Engineer: The binder covers a mostly helical surface, with an adjoining loop, on a HigA2-like helix-turn-helix domain-containing protein from Comamonadaceae.

The target sequence is: MAASSPTVHERARKTQMTILRALQEPGRQVALATSMGISESTVSRLKNDQLEQFSELLAHLGLKVVNQEMQCFPPDQIQALLTLSKVHLASIERPDQLVWE

The starting antibody Fv is: VH: DVQLQESGPSLVKPSQTLSLTCSVTGDSITSALWSWIRKFPGNRLEYMGYVLLGGRIYYNPSLKSRISITRDTSKNQYYLDLNSVTTEDTATYYCANNLYGYWGQGTLVTVSA VL: DIVLTQSPATLSVTPGNSVSLSCRASQSVDNELHWYQQKSHESPRLLIKYATTLESGIPSRFRGRGRGTRFRLSINSVETEDFGMYFCQQDDRDPLTFGGGTKLEIK

Modelled complex:
Amino acid sequence: MAASSPTVHERARKTQMTILRALQEPGRQVALATSMGISESTVSRLKNDQLEQFSELLAHLGLKVVNQEMQCFPPDQIQALLTLSKVHLASIERPDQLVWE
Amino acid sequence: DVQLQESGPSLVKPSQTLSLTCSVTGDSITSALWSWIRKFPGNRLEYMGYVLLGGRIYYNPSLKSRISITRDTSKNQYYLDLNSVTTEDTATYYCANNLYGYWGQGTLVTVSA
Amino acid sequence: DIVLTQSPATLSVTPGNSVSLSCRASQSVDNELHWYQQKSHESPRLLIKYATTLESGIPSRFRGRGRGTRFRLSINSVETEDFGMYFCQQDDRDPLTFGGGTKLEIK
């Protein structure tokens, strides 16, 4: 049988950890407070008082947090890209076809 | 500069309860995810359980009927109780902050008659 | 439970040479795989988080790679202070689990 899906608790834990680890970076809480127009103590209260419940909310809604730079592709699109890549590689017959840049 | 220190007895008799304290300095225990981990002879590591920021606790199912983790936020301490120990519970016990990867120095607990 | 299998169990190396340690998960843990170092009589120290991200204060000779079920830790030009135990650890699924470890020792 395929591996089971993560539970709501596991997803909530991972969301919480992702956000907390992002906040650990030096200067990140100060920068966040500045960009949001709030105090650092307010950022700390959001973290300490609300983050766990909000992470639970997202997990129950079937949502997750990813970095803004990441792209999410449907599995069918990934499979299509892999198939096209295989066809392209199979058509390579000369070394100069591999020149990048 | 977060520091963790485990304390408790180094020798426990079989069938008794193993009780340990983790004292945390340099950060609030409500600002991080905290766990108890043990290392058996032979270098095998086992997560025993963890506590989320809001106090929600997860116990490893292998220990669920025997383990209790509690905290006292006013003392900035976590506690581990492991009931009905056997010689197979002999290990070095660590408390750890999973966010920063900080572990205490560990305390060896030997279970023997 | 997710089983993490580390290989080799022991790796002997002369300082200055490079090594690569393997960790295989019994099922995908995405990038939720972390590496710890433990020297004799010391507590474990986090080296790499999320498979590839070097922890602050860790020398750049350490490098992590992998996603899914196959992960590697590389040490370029091993130094004498690098000898000890290395553990991979996953936090994708409960219970959280560790690998059995790889001992890095002087040849």

Analyst: Structures and binding changes alike are computed from modelled interfaces, not measured. Numbering runs sequentially along each chain. Antibody residues are labelled heavy or light; all others are the target's.

Engineer: What about light p.Asp91Asn + p.Asp92Gln + p.Arg93Asp? The old residues form salt bridges with Arg21, Lys14 and Glu10, respectively.

Analyst: Predicted binding is far weaker than the start's, and no reliable pose emerges. Neutralizing two charges and reversing another probably spoils the electrostatic match.

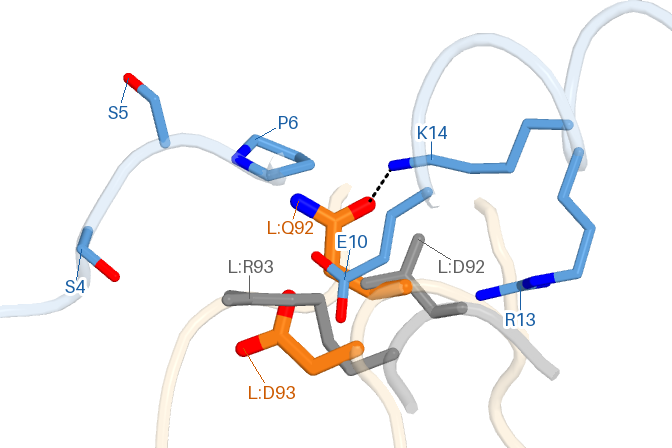
Light p.Arg93Asp + p.Asp92Gln near Glu10, Arg13 and Lys14, with old side chains gray, new ones orange and target residues blue. Here and below, any dashes link polar atoms that lie close in one sampled model; only those that persist from model to model count as bonds in the text.

Engineer: And heavy p.Leu99Ser + light p.Asp91Trp + light p.Asp94Asn? The leucine rests against Met17, Leu20, Arg21 and Gln24; the aspartates pair with Arg21 and Arg13.

Analyst: It scores below the start, with its placement uncertain. Lost hydrophobic surface, lost charge and added bulk could each contribute.

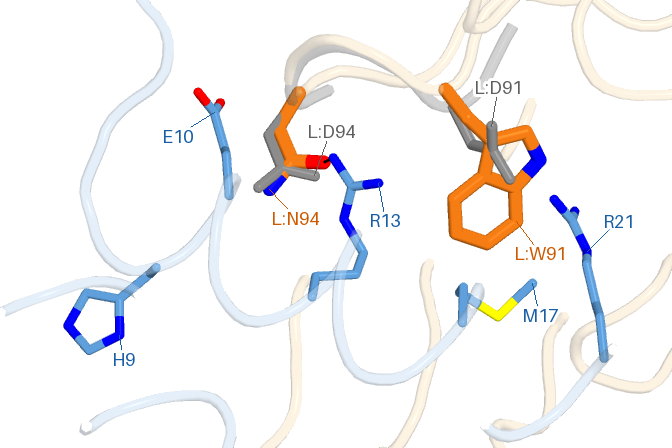
Light p.Asp94Asn + p.Asp91Trp near Glu10, Arg13 and Arg21.

Engineer: Next is light p.Tyr50Ala + p.Arg93Pro. The tyrosine hydrogen-bonds to Arg21, and the arginine to Ser4 and Ser5, besides pairing with Glu10.

Analyst: This comes out far behind in the prediction. The pose is unresolved, but proline cannot supply arginine's charge or hydrogen-bond donors, which may matter.

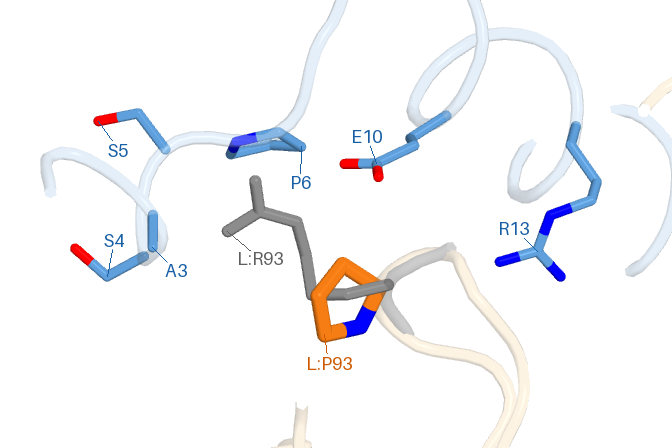
Light p.Arg93Pro beside Ser4, Ser5 and Glu10.

Engineer: How about heavy p.Ser31Ala + heavy p.Tyr50Glu + light p.Leu96Ile? The serine grazes Lys47 and Asn48, the tyrosine hydrogen-bonds to His9 and Arg13, and the leucine brushes Arg13.

Analyst: The set is predicted to be strongly deleterious. Without a trustworthy pose, losing the ring against Arg13 is only a possible cause.

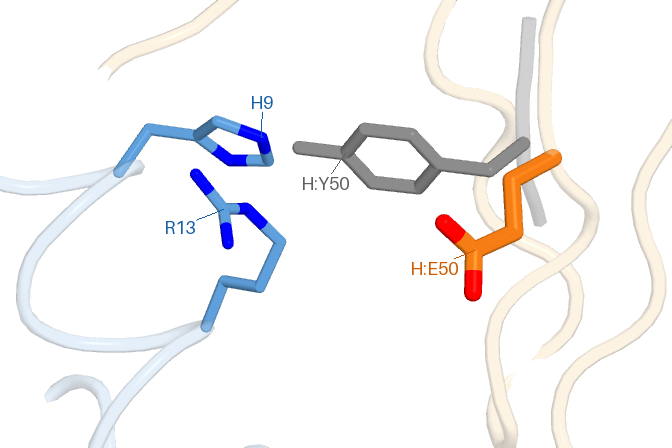
Heavy p.Tyr50Glu, overlaid on the starting pose, near His9 and Arg13.

Engineer: Consider heavy p.Leu99Val + light p.His34Tyr + light p.Arg93Tyr. The leucine contacts Met17, Leu20, Arg21 and Gln24, the histidine skims Arg21, and the arginine pairs with Glu10.

Analyst: Predicted binding is weaker. Light Tyr34 hydrogen-bonds to Arg21, but heavy Val99 no longer packs against Met17 or Gln24, and light Tyr93 cannot form the salt bridge. Those losses apparently outweigh the gain.

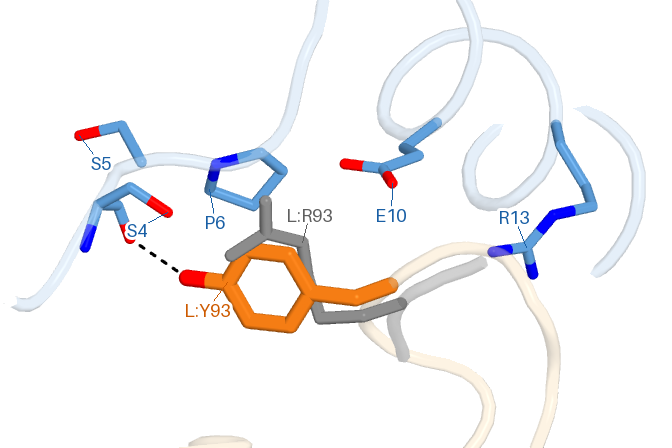
Light p.Arg93Tyr near Ser4, Pro6 and Glu10.

Engineer: What of heavy p.Leu53Ile + light p.Leu96Phe? The first leucine lies against Leu20; the second only just reaches Arg13.

Analyst: It scores above the start and becomes the current lead. Heavy Ile53 nestles among Gln16, Leu20, Lys47 and Leu51, with backbone hydrogen bonds to Gln16 and Glu52. Light Phe96 packs against Arg13. Both plausibly fit more snugly, although the salt bridge from light Asp91 to Arg21 disappears.

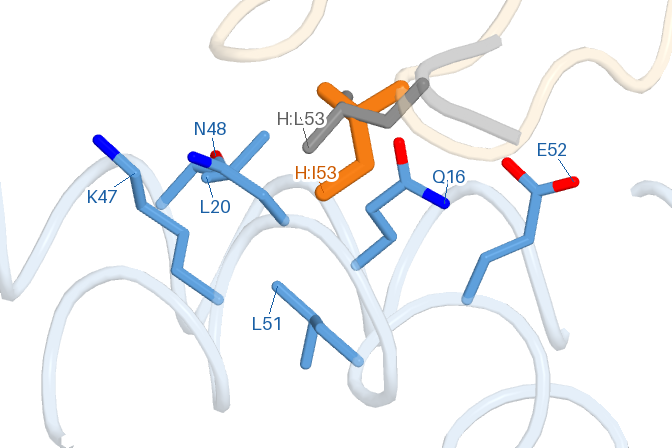
Heavy p.Leu53Ile among Gln16, Leu20, Lys47 and Glu52.

Engineer: Then heavy p.Leu33Ile + heavy p.Asn98Met + light p.Asp91Gly? Here the leucine touches Met17, the asparagine has no persistent contact, and the aspartate's backbone hydrogen-bonds to Arg13.

Analyst: The trio is predicted to be beneficial, and all three carry forward. Heavy Ile33 reaches Leu20 as well as Met17, heavy Met98 makes no lasting contact, and light Gly91 keeps the backbone bond. Extra hydrophobic packing and shedding an unpaired charge may help.

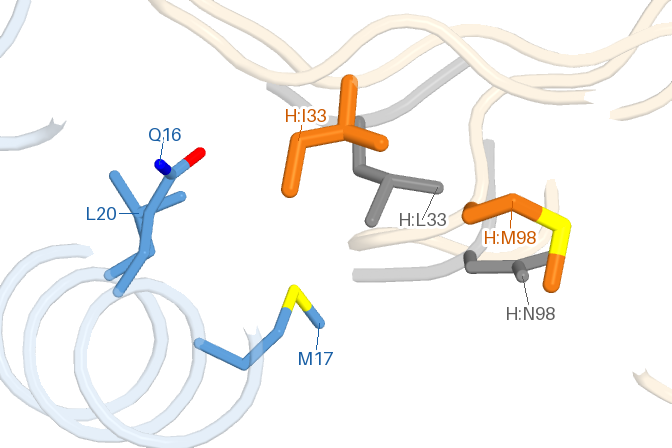
Heavy p.Leu33Ile + p.Asn98Met near Gln16, Met17 and Leu20.

Engineer: And heavy p.Ile33Phe + heavy p.Ile53Leu + light p.Phe96Leu? The first isoleucine covers Met17 and Leu20, the second Gln16, Leu20, Lys47 and Asn48, and the phenylalanine Arg13.

Analyst: That scores far below the current lead. Heavy Phe33 touches more residues, adding Arg13 and Gln16, but may crowd the site. Heavy Leu53 loses Gln16, and light Leu96 hardly meets Arg13.

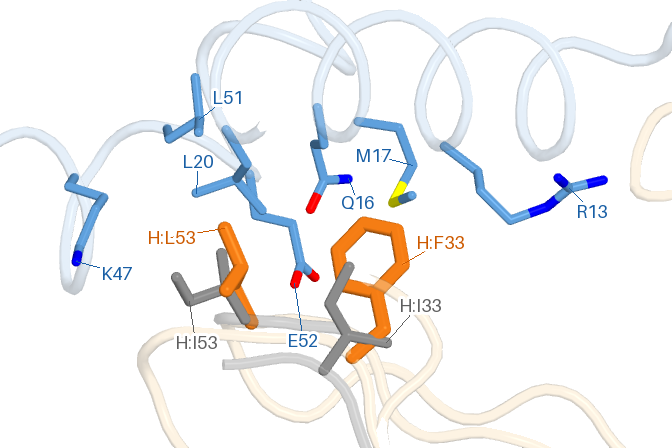
Heavy p.Ile53Leu + p.Ile33Phe near Gln16, Met17 and Leu20.

Engineer: What about heavy p.Ile33Val + light p.Tyr50Val? The isoleucine sits against Met17 and Leu20, the tyrosine against Arg21.

Analyst: Predicted binding is stronger, making this the current lead. The valines keep Met17 and Arg21, respectively. Three links appear elsewhere: light Glu32 to Arg21, light Lys49 to Gln24, and the heavy Ser31 backbone to Lys47. Smaller side chains may let these neighbors settle closer.

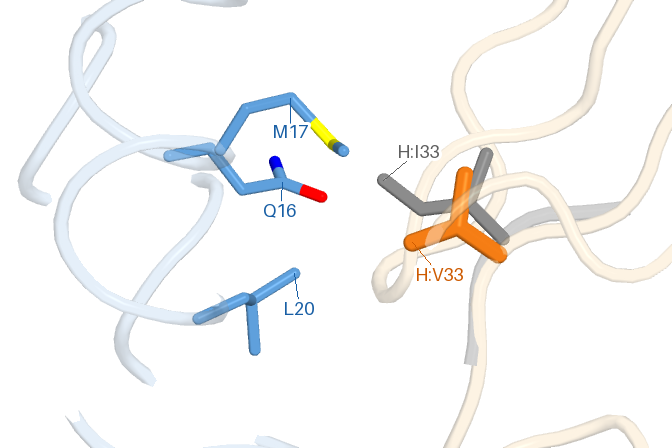
Heavy p.Ile33Val near Gln16, Met17 and Leu20.

Engineer: Next, heavy p.Tyr50Arg + p.Gly55Glu. The tyrosine hydrogen-bonds to His9 and Arg13; the glycine grazes Glu52.

Analyst: The prediction puts it far behind. Heavy Arg50 sets a positive charge beside Arg13, probably trading hydrogen bonds and ring packing for repulsion. Heavy Glu55 finds no stable partner.

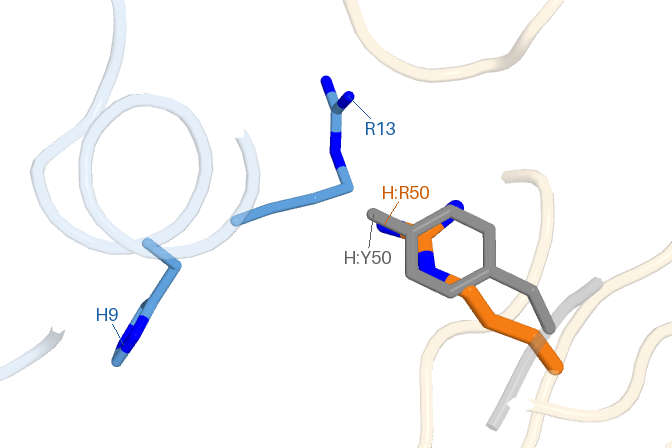
Heavy p.Tyr50Arg beside His9 and Arg13.

Engineer: How does light p.Gly91Leu + p.Asp94Ala fare? The glycine's backbone bonds to Arg13, while the aspartate engages His9, Glu10 and Arg13.

Analyst: Predicted binding is much weaker. Light Leu91 scarcely reaches Arg13, light Ala94 retains only a backbone bond to Glu10, and heavy Tyr50 loses both hydrogen bonds. The network around Arg13 seems to unravel, outweighing any relief from removing an acid near Glu10.

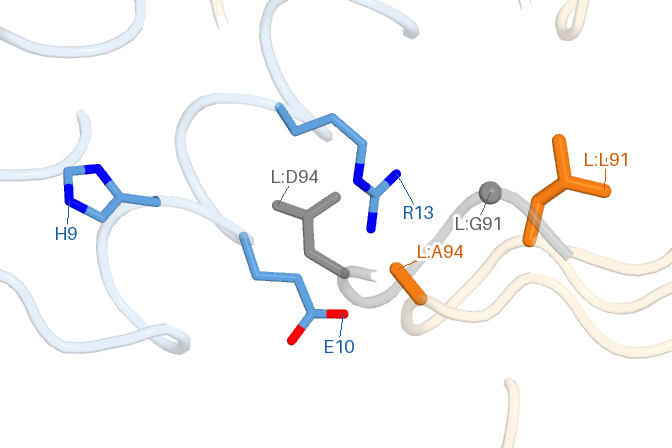
Light p.Asp94Ala + p.Gly91Leu near His9, Glu10 and Arg13.

Engineer: And heavy p.Ile53Leu + p.Gly55Arg? The isoleucine packs among Gln16, Leu20, Lys47 and Asn48; the glycine skims Glu52.

Analyst: It scores below the current lead. Heavy Arg55 gains a salt bridge with Asp49, but heavy Leu53 keeps only Leu20, and heavy Gly54 loses its backbone bond to Glu52. The loop probably sits less well.

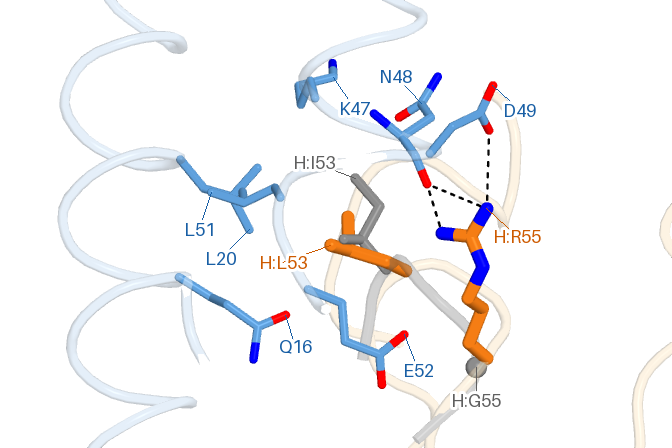
Heavy p.Ile53Leu + p.Gly55Arg near Leu20, Asp49 and Glu52.

Engineer: What of heavy p.Ser31Val + p.Ile53Val? The serine's backbone bonds to Lys47, which the isoleucine touches along with Gln16, Leu20 and Asn48.

Analyst: The pair is predicted to be deleterious. Heavy Val31 loses that bond. Heavy Val53 preserves backbone bonds to Gln16 and Glu52 but packs against Gln16 alone, so it looks too short.

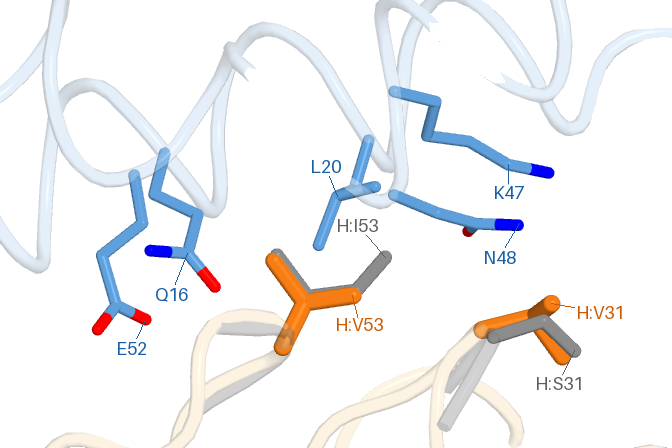
Heavy p.Ile53Val + p.Ser31Val near Gln16, Lys47 and Asn48.

Engineer: Consider heavy p.Leu99Phe + light p.Glu32Ile. The leucine covers Met17 and Leu20, and the glutamate pairs with Arg21.

Analyst: This design comes out behind in the prediction. Heavy Phe99 adds Gln24 and light Ile32 touches Lys14, but that apparently fails to repay the lost salt bridge.

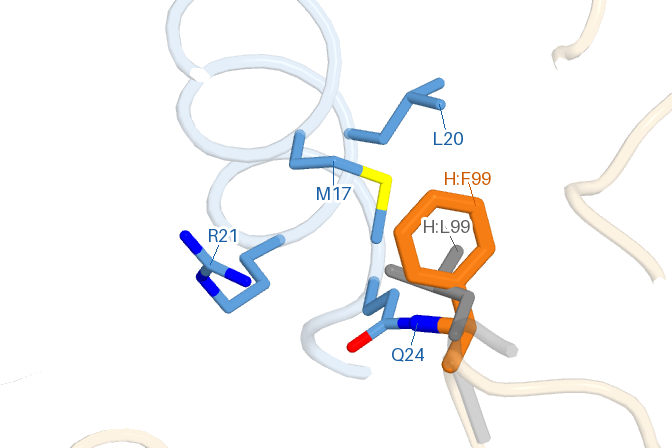
Heavy p.Leu99Phe near Met17, Leu20 and Gln24.

Engineer: How about heavy p.Ile53Phe + p.Gly55Asn? The isoleucine's backbone bonds to Gln16 and Glu52, and the glycine brushes Glu52.

Analyst: It scores far below the current lead. Heavy Asn55 hydrogen-bonds to Glu52, yet heavy Phe53 touches only Leu20, and both its backbone bonds vanish. The ring may be too bulky, or the loop may need glycine's flexibility.

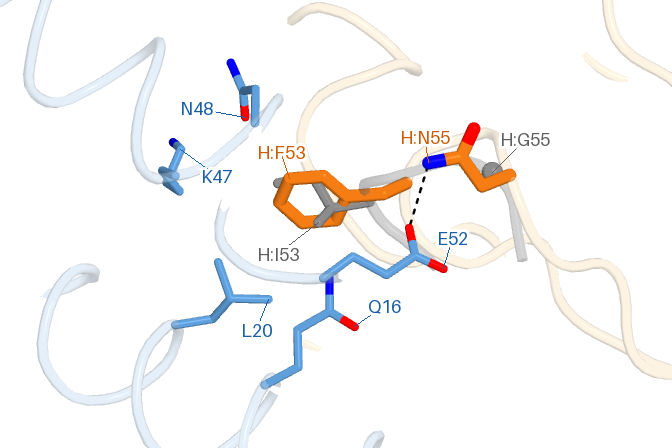
Heavy p.Ile53Phe + p.Gly55Asn near Gln16, Leu20 and Glu52.

Engineer: And heavy p.Ile53Leu + p.Arg56Lys? The isoleucine packs among Gln16, Leu20, Lys47 and Asn48; the arginine touches His9 and Glu52 and pairs with Glu56.

Analyst: Predicted binding is weaker. Heavy Lys56 reproduces the arginine's contacts, while heavy Leu53 stops packing against Gln16 and Leu20. That suggests branching position matters, though neither replacement is isolated.

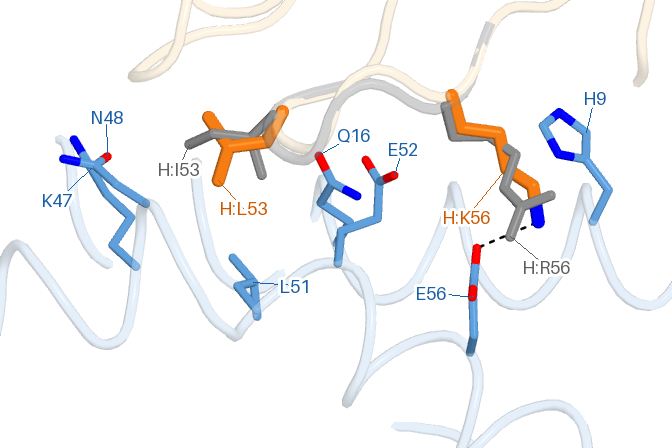
Heavy p.Ile53Leu + p.Arg56Lys near His9, Gln16, Lys47 and Glu56.

Engineer: Which design is best overall?

Analyst: The current lead, with heavy p.Leu33Val + p.Leu53Ile + p.Asn98Met and light p.Tyr50Val + p.Asp91Gly + p.Leu96Phe. It scores far above the start, with a confidently modelled interface.

Its sequence is: VH: DVQLQESGPSLVKPSQTLSLTCSVTGDSITSAVWSWIRKFPGNRLEYMGYVLIGGRIYYNPSLKSRISITRDTSKNQYYLDLNSVTTEDTATYYCANMLYGYWGQGTLVTVSA VL: DIVLTQSPATLSVTPGNSVSLSCRASQSVDNELHWYQQKSHESPRLLIKVATTLESGIPSRFRGRGRGTRFRLSINSVETEDFGMYFCQQGDRDPFTFGGGTKLEIK

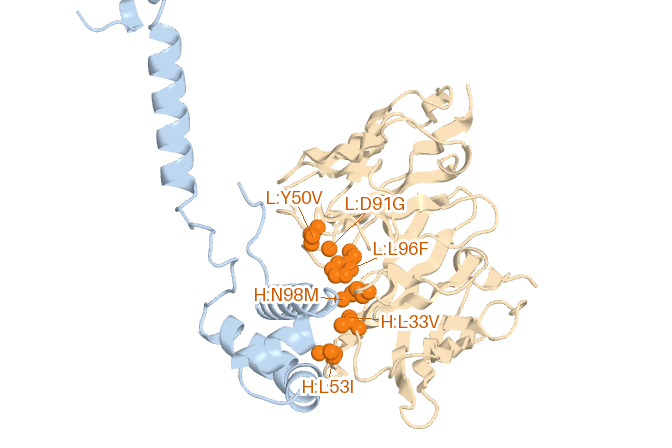
The whole final complex, with the target pale blue, the binder pale orange and side chains differing from the start as orange spheres.

Engineer: What does this target want from a binder?

Analyst: The predictions favor aliphatic side chains over Met17 and Leu20, supplied by heavy Val33, Met98 and Leu99, with heavy Ile53 fitted between Gln16, Leu20, Lys47 and Asn48. Around Arg13, they favor aromatic heavy Tyr50 and light Phe96, acidic light Asp94 and tiny light Gly91. Opposite charges complete the interface: light Arg93 for Glu10, light Asp92 for Lys14, light Glu32 for Arg21, with compact light Val50 alongside, and heavy Arg56 for Glu56.

Since replacements come in groups, individual contributions remain inferred. Still, the predictions favor keeping heavy Gly55 and avoiding positive charge beside Arg13, the removal of those salt bridges, and bulky side chains at heavy positions 33 and 53 or light position 91.